# Reading the interface of a ChpT minibinder

The target is the histidine phosphotransferase ChpT C-terminal domain-containing protein from Donghicola.

Target sequence: MGTQPELALINDSIEAANFRVQFYRVAYGLASEDQHVTPTEARRILAGVYKGARLRVEWAITEGMPRQQVKLAFLLIQCVEDALPYGGTLRITHNGMYWRLEADGRTRNQDQELWQGMCKGEEPEELTPSKVHYALVTYATEDAGRRMFCHHSDDHIEVTF

Starting binder sequence: SGVFSEDLIDAVVDAAMGLYLNDKDDSAADAFLRKAFENKQIGKEVIEAYREKRRNGRGAERQVYSIMIRIAKSVYEELHGKLN

The two are predicted to dock like this:
């Protein structure tokens, strides 16, 4: 691998693709009850995926978290990203009992019914493949033994579970 | 069961599914699977893994796994001929 700028740009593109693969393994892969994800691993994946993106994501959790719950959080990041097409910020915290995803940015949710159903734990009747992550959130919430609550305004989204 | 570790096969399965779900078409998932399926046995084991996930899947999951099986079989057969 050379030190030339063009080679560095190519390597950055490869590394970004690798981080997306790692994100998808967490979001879509099987999560057993005994697995945990370290905060270093979660931050590394998210930093790689959202490098240069309009959405800035902060993983403010300092502990390893159960894999099933991290899966749900990663799926929710995708749902929040859909609701913030102009970008913004997303901060993810855990207070020892509950997860909180807090996002600030101009909201525009073309899939409002899917979002509302997801927040109520409902499986939609019809889905396109590009929107299946809403149904997967419902399954992941049930698998983690959690209950979801959502609040939003024109410029703020909050999800807890 | 298979020649390759479950972790390797699941990594390919999950990555290709994620690429499909994020793209509006098949192209990224197809390209990724073409690389992975250069090894014929990986192709066979990935396709069987999608079939198992479909059998165990819930609603929307089964729909996505059916799509992934179609894509994976198409790639496999283009590279290696009909699946036995």
């Amino acid at each position: 691998m050379g030190t030339q700028p063009e080679l560095a740009l190519i390597n950055d593109s490869i590394e970004a693709a690798n981080f997306r693969v790692q994100f998808y393994r967490v979001a879509y892969g099987l999560a057993s009850e005994d697995q945990h994800v370290t905060p270093t691993e979660a931050r590394r994946i998210l930093a790689g995926v959202y490098k240069g993106a309009r959405l800035r994501v902060e993983w403010a959790i300092t502990e390893g978290m159960p894999r099933q719950q991290v899966k749900l959080a990663f799926l929710l990041i995708q749902c929040v990203e859909d609701a913030l097409p102009y970008g913004g910020t997303l901060r993810i915290t855990h207070n020892g009992m509950y997860w909180r995803l807090e996002a600030d940015g101009r909201t525009r949710n073309q899939d409002q019914e899917l979002w509302q159903g997801m927040c109520k734990g409902e499986e939609p009747e019809e889905l396109t493949p590009s929107k299946v992550h809403y149904a997967l959130v419902t399954y992941a919430t049930e698998d983690a033994g959690r209950r979801m609550f959502c609040h939003h305004s024109d410029d703020h989204i909050e999800v807890t579970f | 069961s298979g020649v390759f570790s479950e972790d390797l096969i699941d990594a390919v399965v999950d990555a290709a599914m994620g690429l499909y779900l994020n793209d509006k078409d098949d192209s990224a998932a197809d390209a990724f699977l073409r690389k992975a399926f250069e090894n014929k046995q990986i192709g066979k084991e990935v396709i069987e893994a999608y079939r198992e996930k479909r059998r165990n899947g819930r609603g929307a999951e089964r729909q996505v796994y059916s799509i992934m099986i179609r894509i994976a079989k198409s790639v496999y057969e283009e590279l290696h001929g009909k699946l036995n």

Every structure and outcome here expresses a computed view of the interface, and none is a laboratory measurement.

## The binder's fourth helix

Problem: Binder Ala60 lies in helix 4. What does the long, positive side chain of A60K do?

Solution: Predicted affinity decreases. Lys60 keeps alanine's backbone hydrogen bond to target Tyr139, adds hydrogen bonds with target Glu123 and the Glu125 backbone, and touches target Ala135. The binder also shifts, so these contacts may come at the expense of the overall fit. The starting design remains the baseline.

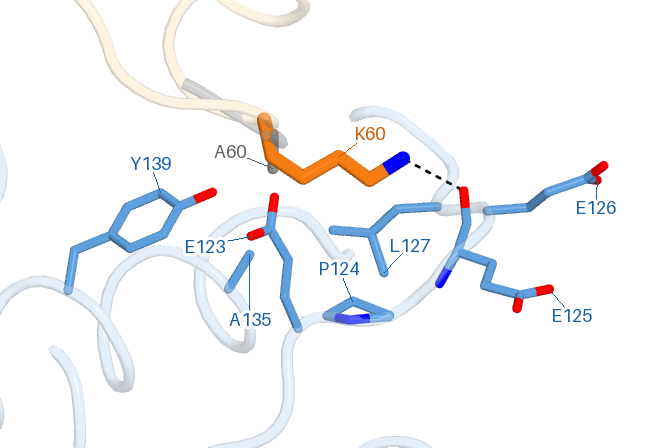
A60K, with the old side chain gray, the new one orange and target residues, including Glu123, Glu125, Ala135 and Tyr139, blue. The close-ups each come from a single predicted structure, whose polar contacts are dashed; the discussion ignores those that don't recur across predictions.

Problem: One turn along that helix, how does V64Y fare?

Solution: The mutant is predicted to bind more weakly and is set aside. Tyrosine rests against target Val132 just as valine does, so the extra bulk finds no new partner. Elsewhere, binder Asp14 loses touch with target Gly29.

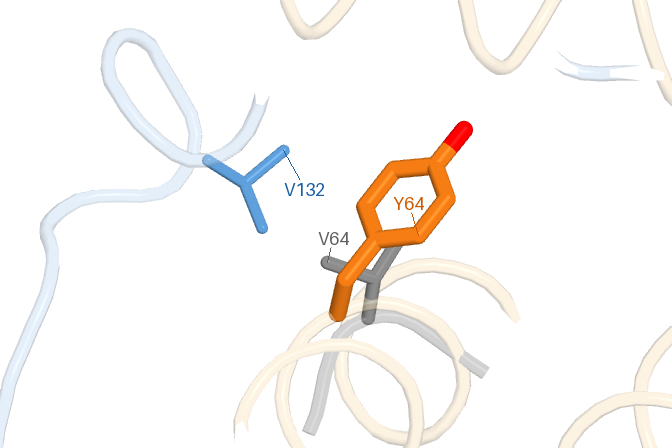
V64Y beside target Val132.

## The first helix, the fourth and its preceding loop

Problem: A11Q puts a longer, polar side chain on binder helix 1. Does it matter?

Solution: Predicted affinity is about the same. Alanine and glutamine both lie against target Arg25, and the amide adds no hydrogen bond. The baseline keeps alanine.

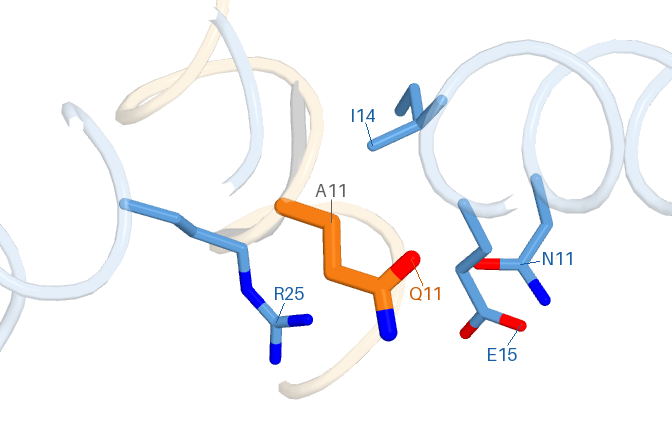
A11Q near target Asn11, Ile14, Glu15 and Arg25, with the old binder laid onto the new pose.

Problem: Further along helix 1, what follows when G18F supplies an aromatic ring?

Solution: Predicted affinity decreases sharply. Binder Gly18 only grazes target Tyr24 and Tyr28, and the mutant cannot be placed reliably on the target. Glycine, which stays, probably allows a close approach that leaves no room for a ring.

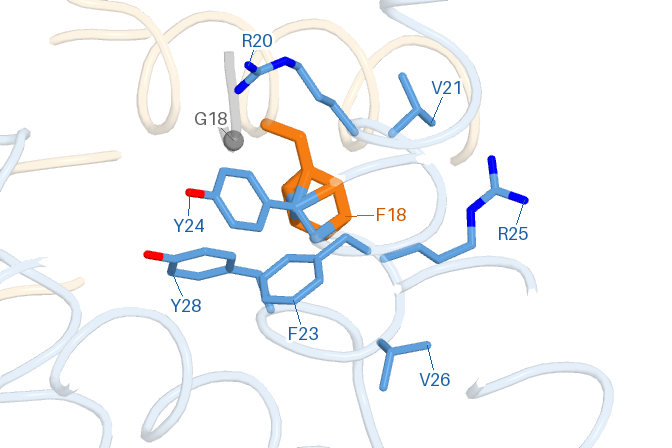
G18F among target residues including Val21, Tyr24, Arg25 and Tyr28.

Problem: What about a ring one turn earlier, with A15Y?

Solution: The predicted effect is negative, and the baseline stands. Binder Ala15 lightly brushes target Val21 and Tyr24, whereas tyrosine presses against both and against target Arg20. However, the binder moves, losing its Tyr20 contact with target Pro129 and its Ala60 backbone hydrogen bond to target Tyr139. Those losses may outweigh the local gain.

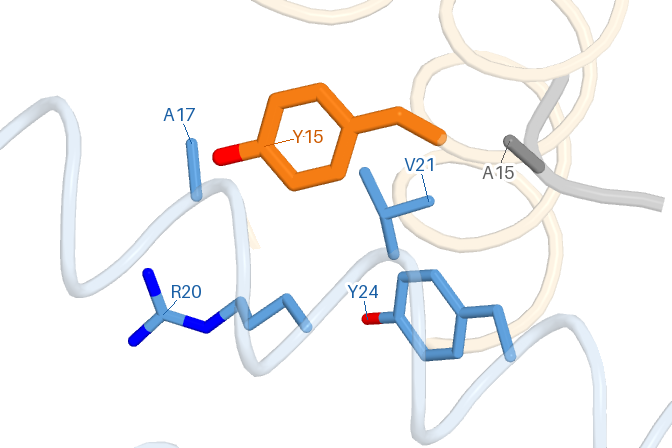
A15Y with target Ala17, Arg20, Val21 and Tyr24.

Problem: In binder helix 4, E61D keeps the charge and removes one methylene group. What is the effect?

Solution: The mutant is predicted to bind far more weakly and is dropped. Binder Glu61 lies against target Leu136 and Tyr139, while aspartate yields no dependable arrangement of the complex. Charge alone seems insufficient, and glutamate's reach or its greater preference for helices may count.

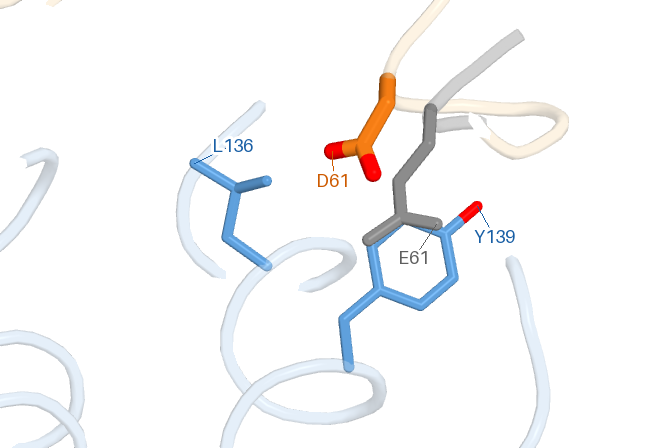
E61D beside target Leu136 and Tyr139.

Problem: In the binder loop before helix 4, what happens when R58G removes the side chain?

Solution: The predicted effect is strongly negative, so arginine stays. Binder Arg58 leans on target Tyr139 and forms a salt bridge with target Asp143. Glycine has no side chain for either role and may loosen the loop. The mutant's position on the target is uncertain.

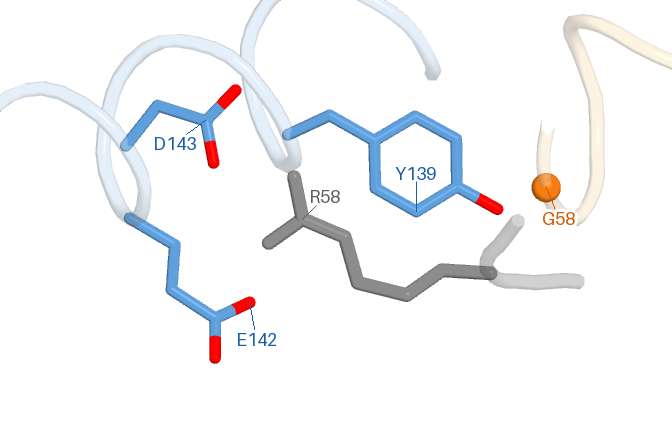
R58G near target Tyr139, Glu142 and Asp143.

Problem: Back on helix 1, A15F offers a ring without tyrosine's hydroxyl. How does it compare with the baseline?

Solution: Predicted affinity decreases, and the change is not kept. Phenylalanine extends alanine's faint contacts into packing against target Arg20, Val21 and Tyr24. Binder Asp14 gains a salt bridge to target Arg25, while binder Tyr50 and Ala60 meet target Leu30 and Tyr139, respectively. Yet the binder again shifts and its Tyr20 leaves target Pro129, suggesting that either ring disturbs this baseline's fit.

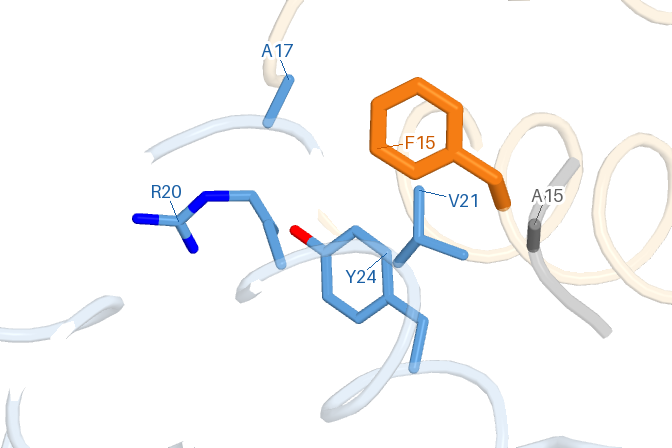
A15F with target Ala17, Arg20, Val21 and Tyr24.

Problem: R58L places a hydrophobic side chain in the binder loop. Which way does the prediction go?

Solution: Predicted affinity decreases greatly, leaving the baseline in place. No trustworthy placement emerges. Leucine could in principle cover target Tyr139, but it lacks arginine's length and its charge for target Asp143. Together with R58G, this suggests that the position needs more than bulk.

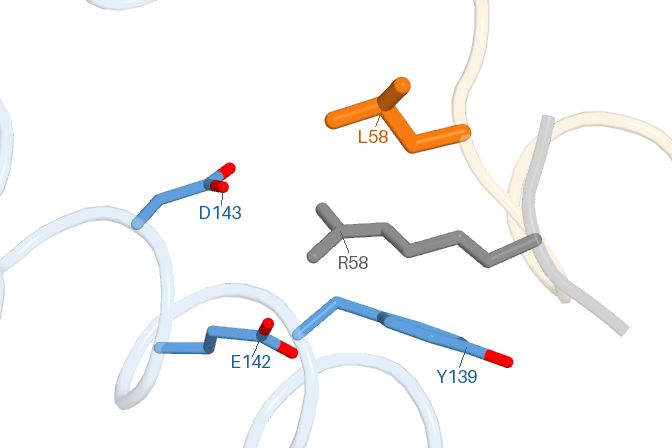
R58L near target Tyr139, Glu142 and Asp143.

## The third and first helices

Problem: On binder helix 3, K53R exchanges one positive residue for another. What would you expect?

Solution: The mutant is predicted to bind far more tightly and becomes the baseline. Binder Lys53 has no lasting contact with the target, but arginine settles against Leu30 in a target loop. Its flat guanidinium group and slightly longer reach may provide a better packing surface.

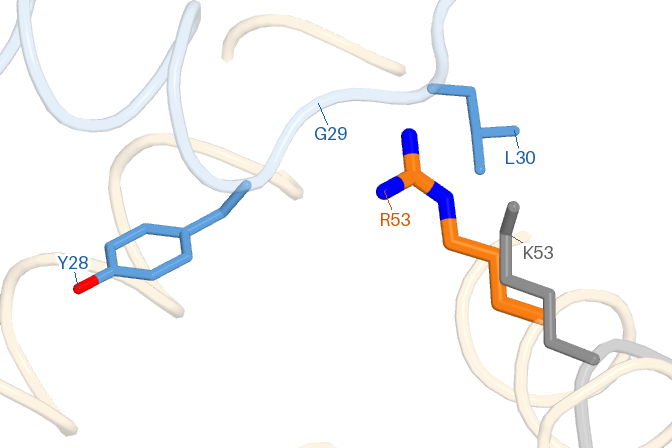
K53R beside target Tyr28, Gly29 and Leu30.

Problem: With binder Arg53 in place, what does A15Y do?

Solution: Predicted affinity increases, and the change joins K53R in the baseline. Alanine here touches target Val21, while tyrosine spans target Arg20, Val21 and Tyr24. Binder Leu21, Lys35 and Asn39 lose their respective contacts with target Pro129, Leu9 and Glu6. Arg53 may steady the binder enough for the ring to pay off, which would explain why the same change has opposite effects in two backgrounds.

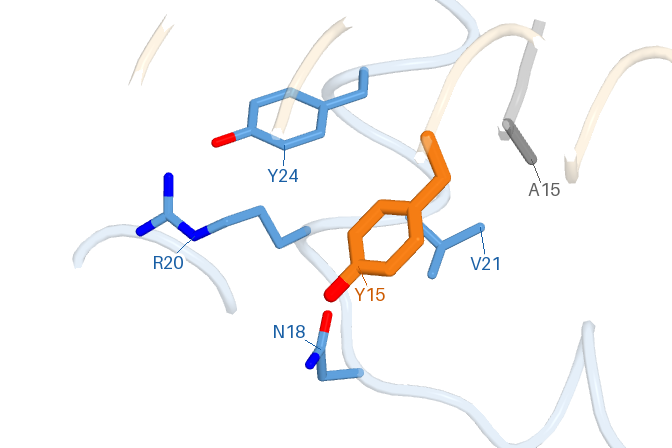
A15Y with target Asn18, Arg20, Val21 and Tyr24.

Problem: N22T trades an amide for a hydroxyl on binder helix 1. How does this mutant do?

Solution: The predicted effect is negative, so asparagine is retained. Binder Asn22 touches target Tyr24 and hydrogen bonds to target Tyr28 and Gln78. Threonine touches and bonds to Tyr24 alone, although binder Met17 gains contact with target Tyr28. The longer amide appears better suited to linking these polar groups.

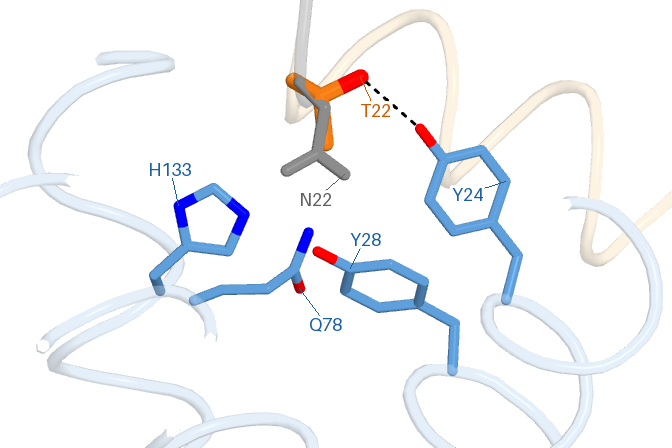
N22T among target Tyr24, Tyr28, Gln78 and His133.

## The target's Val132 face and the binder's second helix

Problem: On the baseline carrying K53R+A15Y, what comes of V64Y in helix 4?

Solution: Predicted affinity decreases steeply, and valine stays. Tyrosine keeps the contact with target Val132 and adds target Leu136. Binder Met17 meets target Tyr28, but binder Tyr15 loses target Arg20. Since both backgrounds disfavor this change, the ring is probably too bulky for the site.

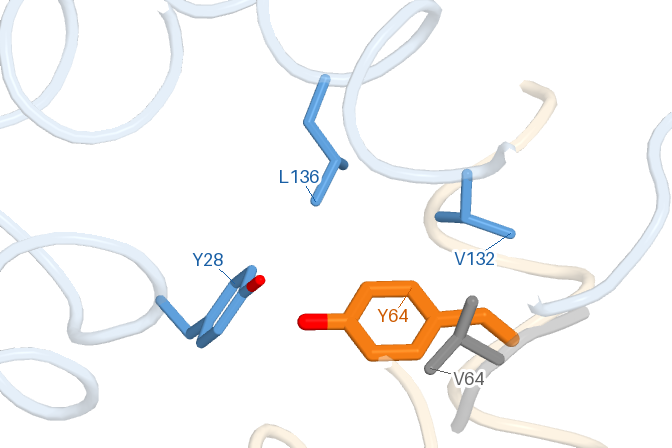
V64Y with target Tyr28, Val132 and Leu136.

Problem: L33F enlarges a hydrophobic residue in binder helix 2. What results?

Solution: The mutant is predicted to bind much more weakly and is discarded. Binder Leu33 makes no consistent contact with the target, yet phenylalanine leaves the docking uncertain. Interface contacts do not explain this, though the ring might disturb the binder's own fold.

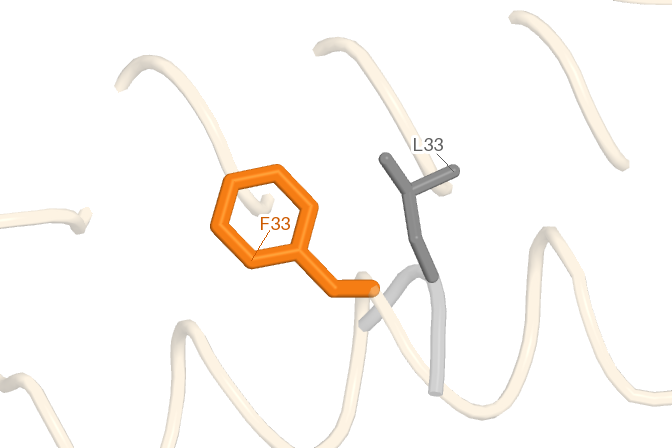
L33F laid onto the earlier design's pose, with no target residue close enough to draw.

Problem: L21A trims a hydrophobic side chain on binder helix 1. How does the interface respond?

Solution: The predicted effect is positive, and the change enters the baseline. Leucine contacts target Tyr28 and Val132, whereas alanine sits against target His133. Binder Asp14 and Met17 now meet Tyr28, and binder Asn22 moves a hydrogen bond from Tyr28 to target Tyr24. The smaller residue may let its neighbors settle more snugly.

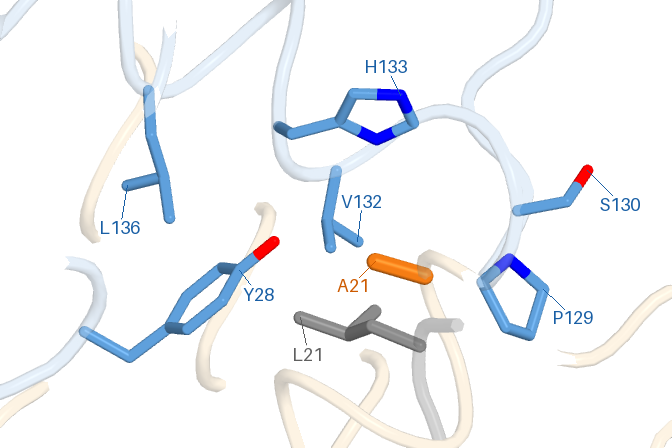
L21A among target residues including Tyr28, Pro129, Val132 and His133.

Problem: In binder helix 4, E61W replaces an acid with a broad aromatic group. What is the outcome?

Solution: Predicted affinity decreases by a wide margin, and the change is left out. Binder Glu61 both touches and hydrogen bonds to target Tyr139, while the mutant finds no convincing bound position. With E61D, this suggests that glutamate's particular combination of length and polarity suits the site.

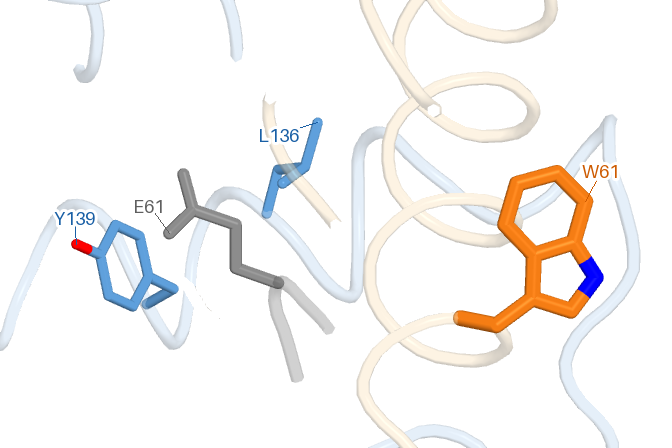
E61W laid onto the earlier design's pose, beside target Leu136 and Tyr139.

## The whole interface

The best design carries A15Y+L21A+K53R and is predicted to bind far more tightly than the start, with a confidently modelled interface.

Final binder sequence: SGVFSEDLIDAVVDYAMGLYANDKDDSAADAFLRKAFENKQIGKEVIEAYRERRRNGRGAERQVYSIMIRIAKSVYEELHGKLN

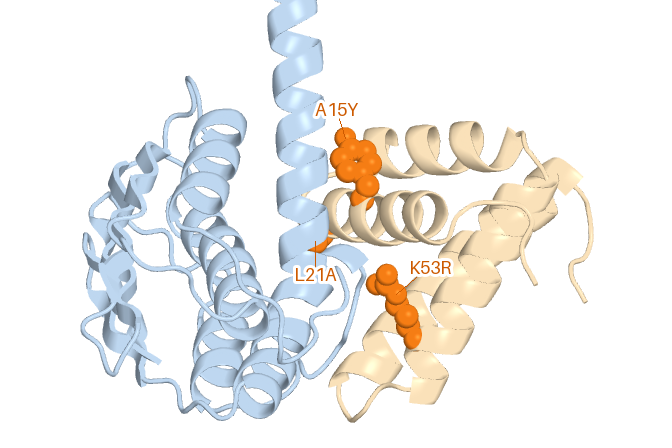
The final complex, with the target pale blue, the binder pale orange and side chains that differ from the start as orange spheres.

The predictions favor arginine at binder position 53, where it lies against target Leu30 and, in the final complex, hydrogen bonds to the backbone of target Tyr28. With that arginine present, they favor tyrosine at binder position 15, across target Arg20, Val21 and Tyr24. Helix 1 otherwise does best with small residues at 18 and 21 and an amide at 22 that reaches target Gln78, while its Asp7 and Asp14 pair with target Arg25.

Around target Tyr139, the predictions favor the long, charged side chains of binder Arg58 and Glu61. A compact valine at binder position 64 suits target Val132 and Leu136, and binder Tyr20, Ile67 and Ile71 cover target Pro129.

On the binder, they argue against the aromatic replacements tried at 18, 33, 61 and 64, shorter side chains at 58 and 61, threonine at 22 and lysine at 60. Added contacts appear to help only when the rest of the binder can still sit well on the target.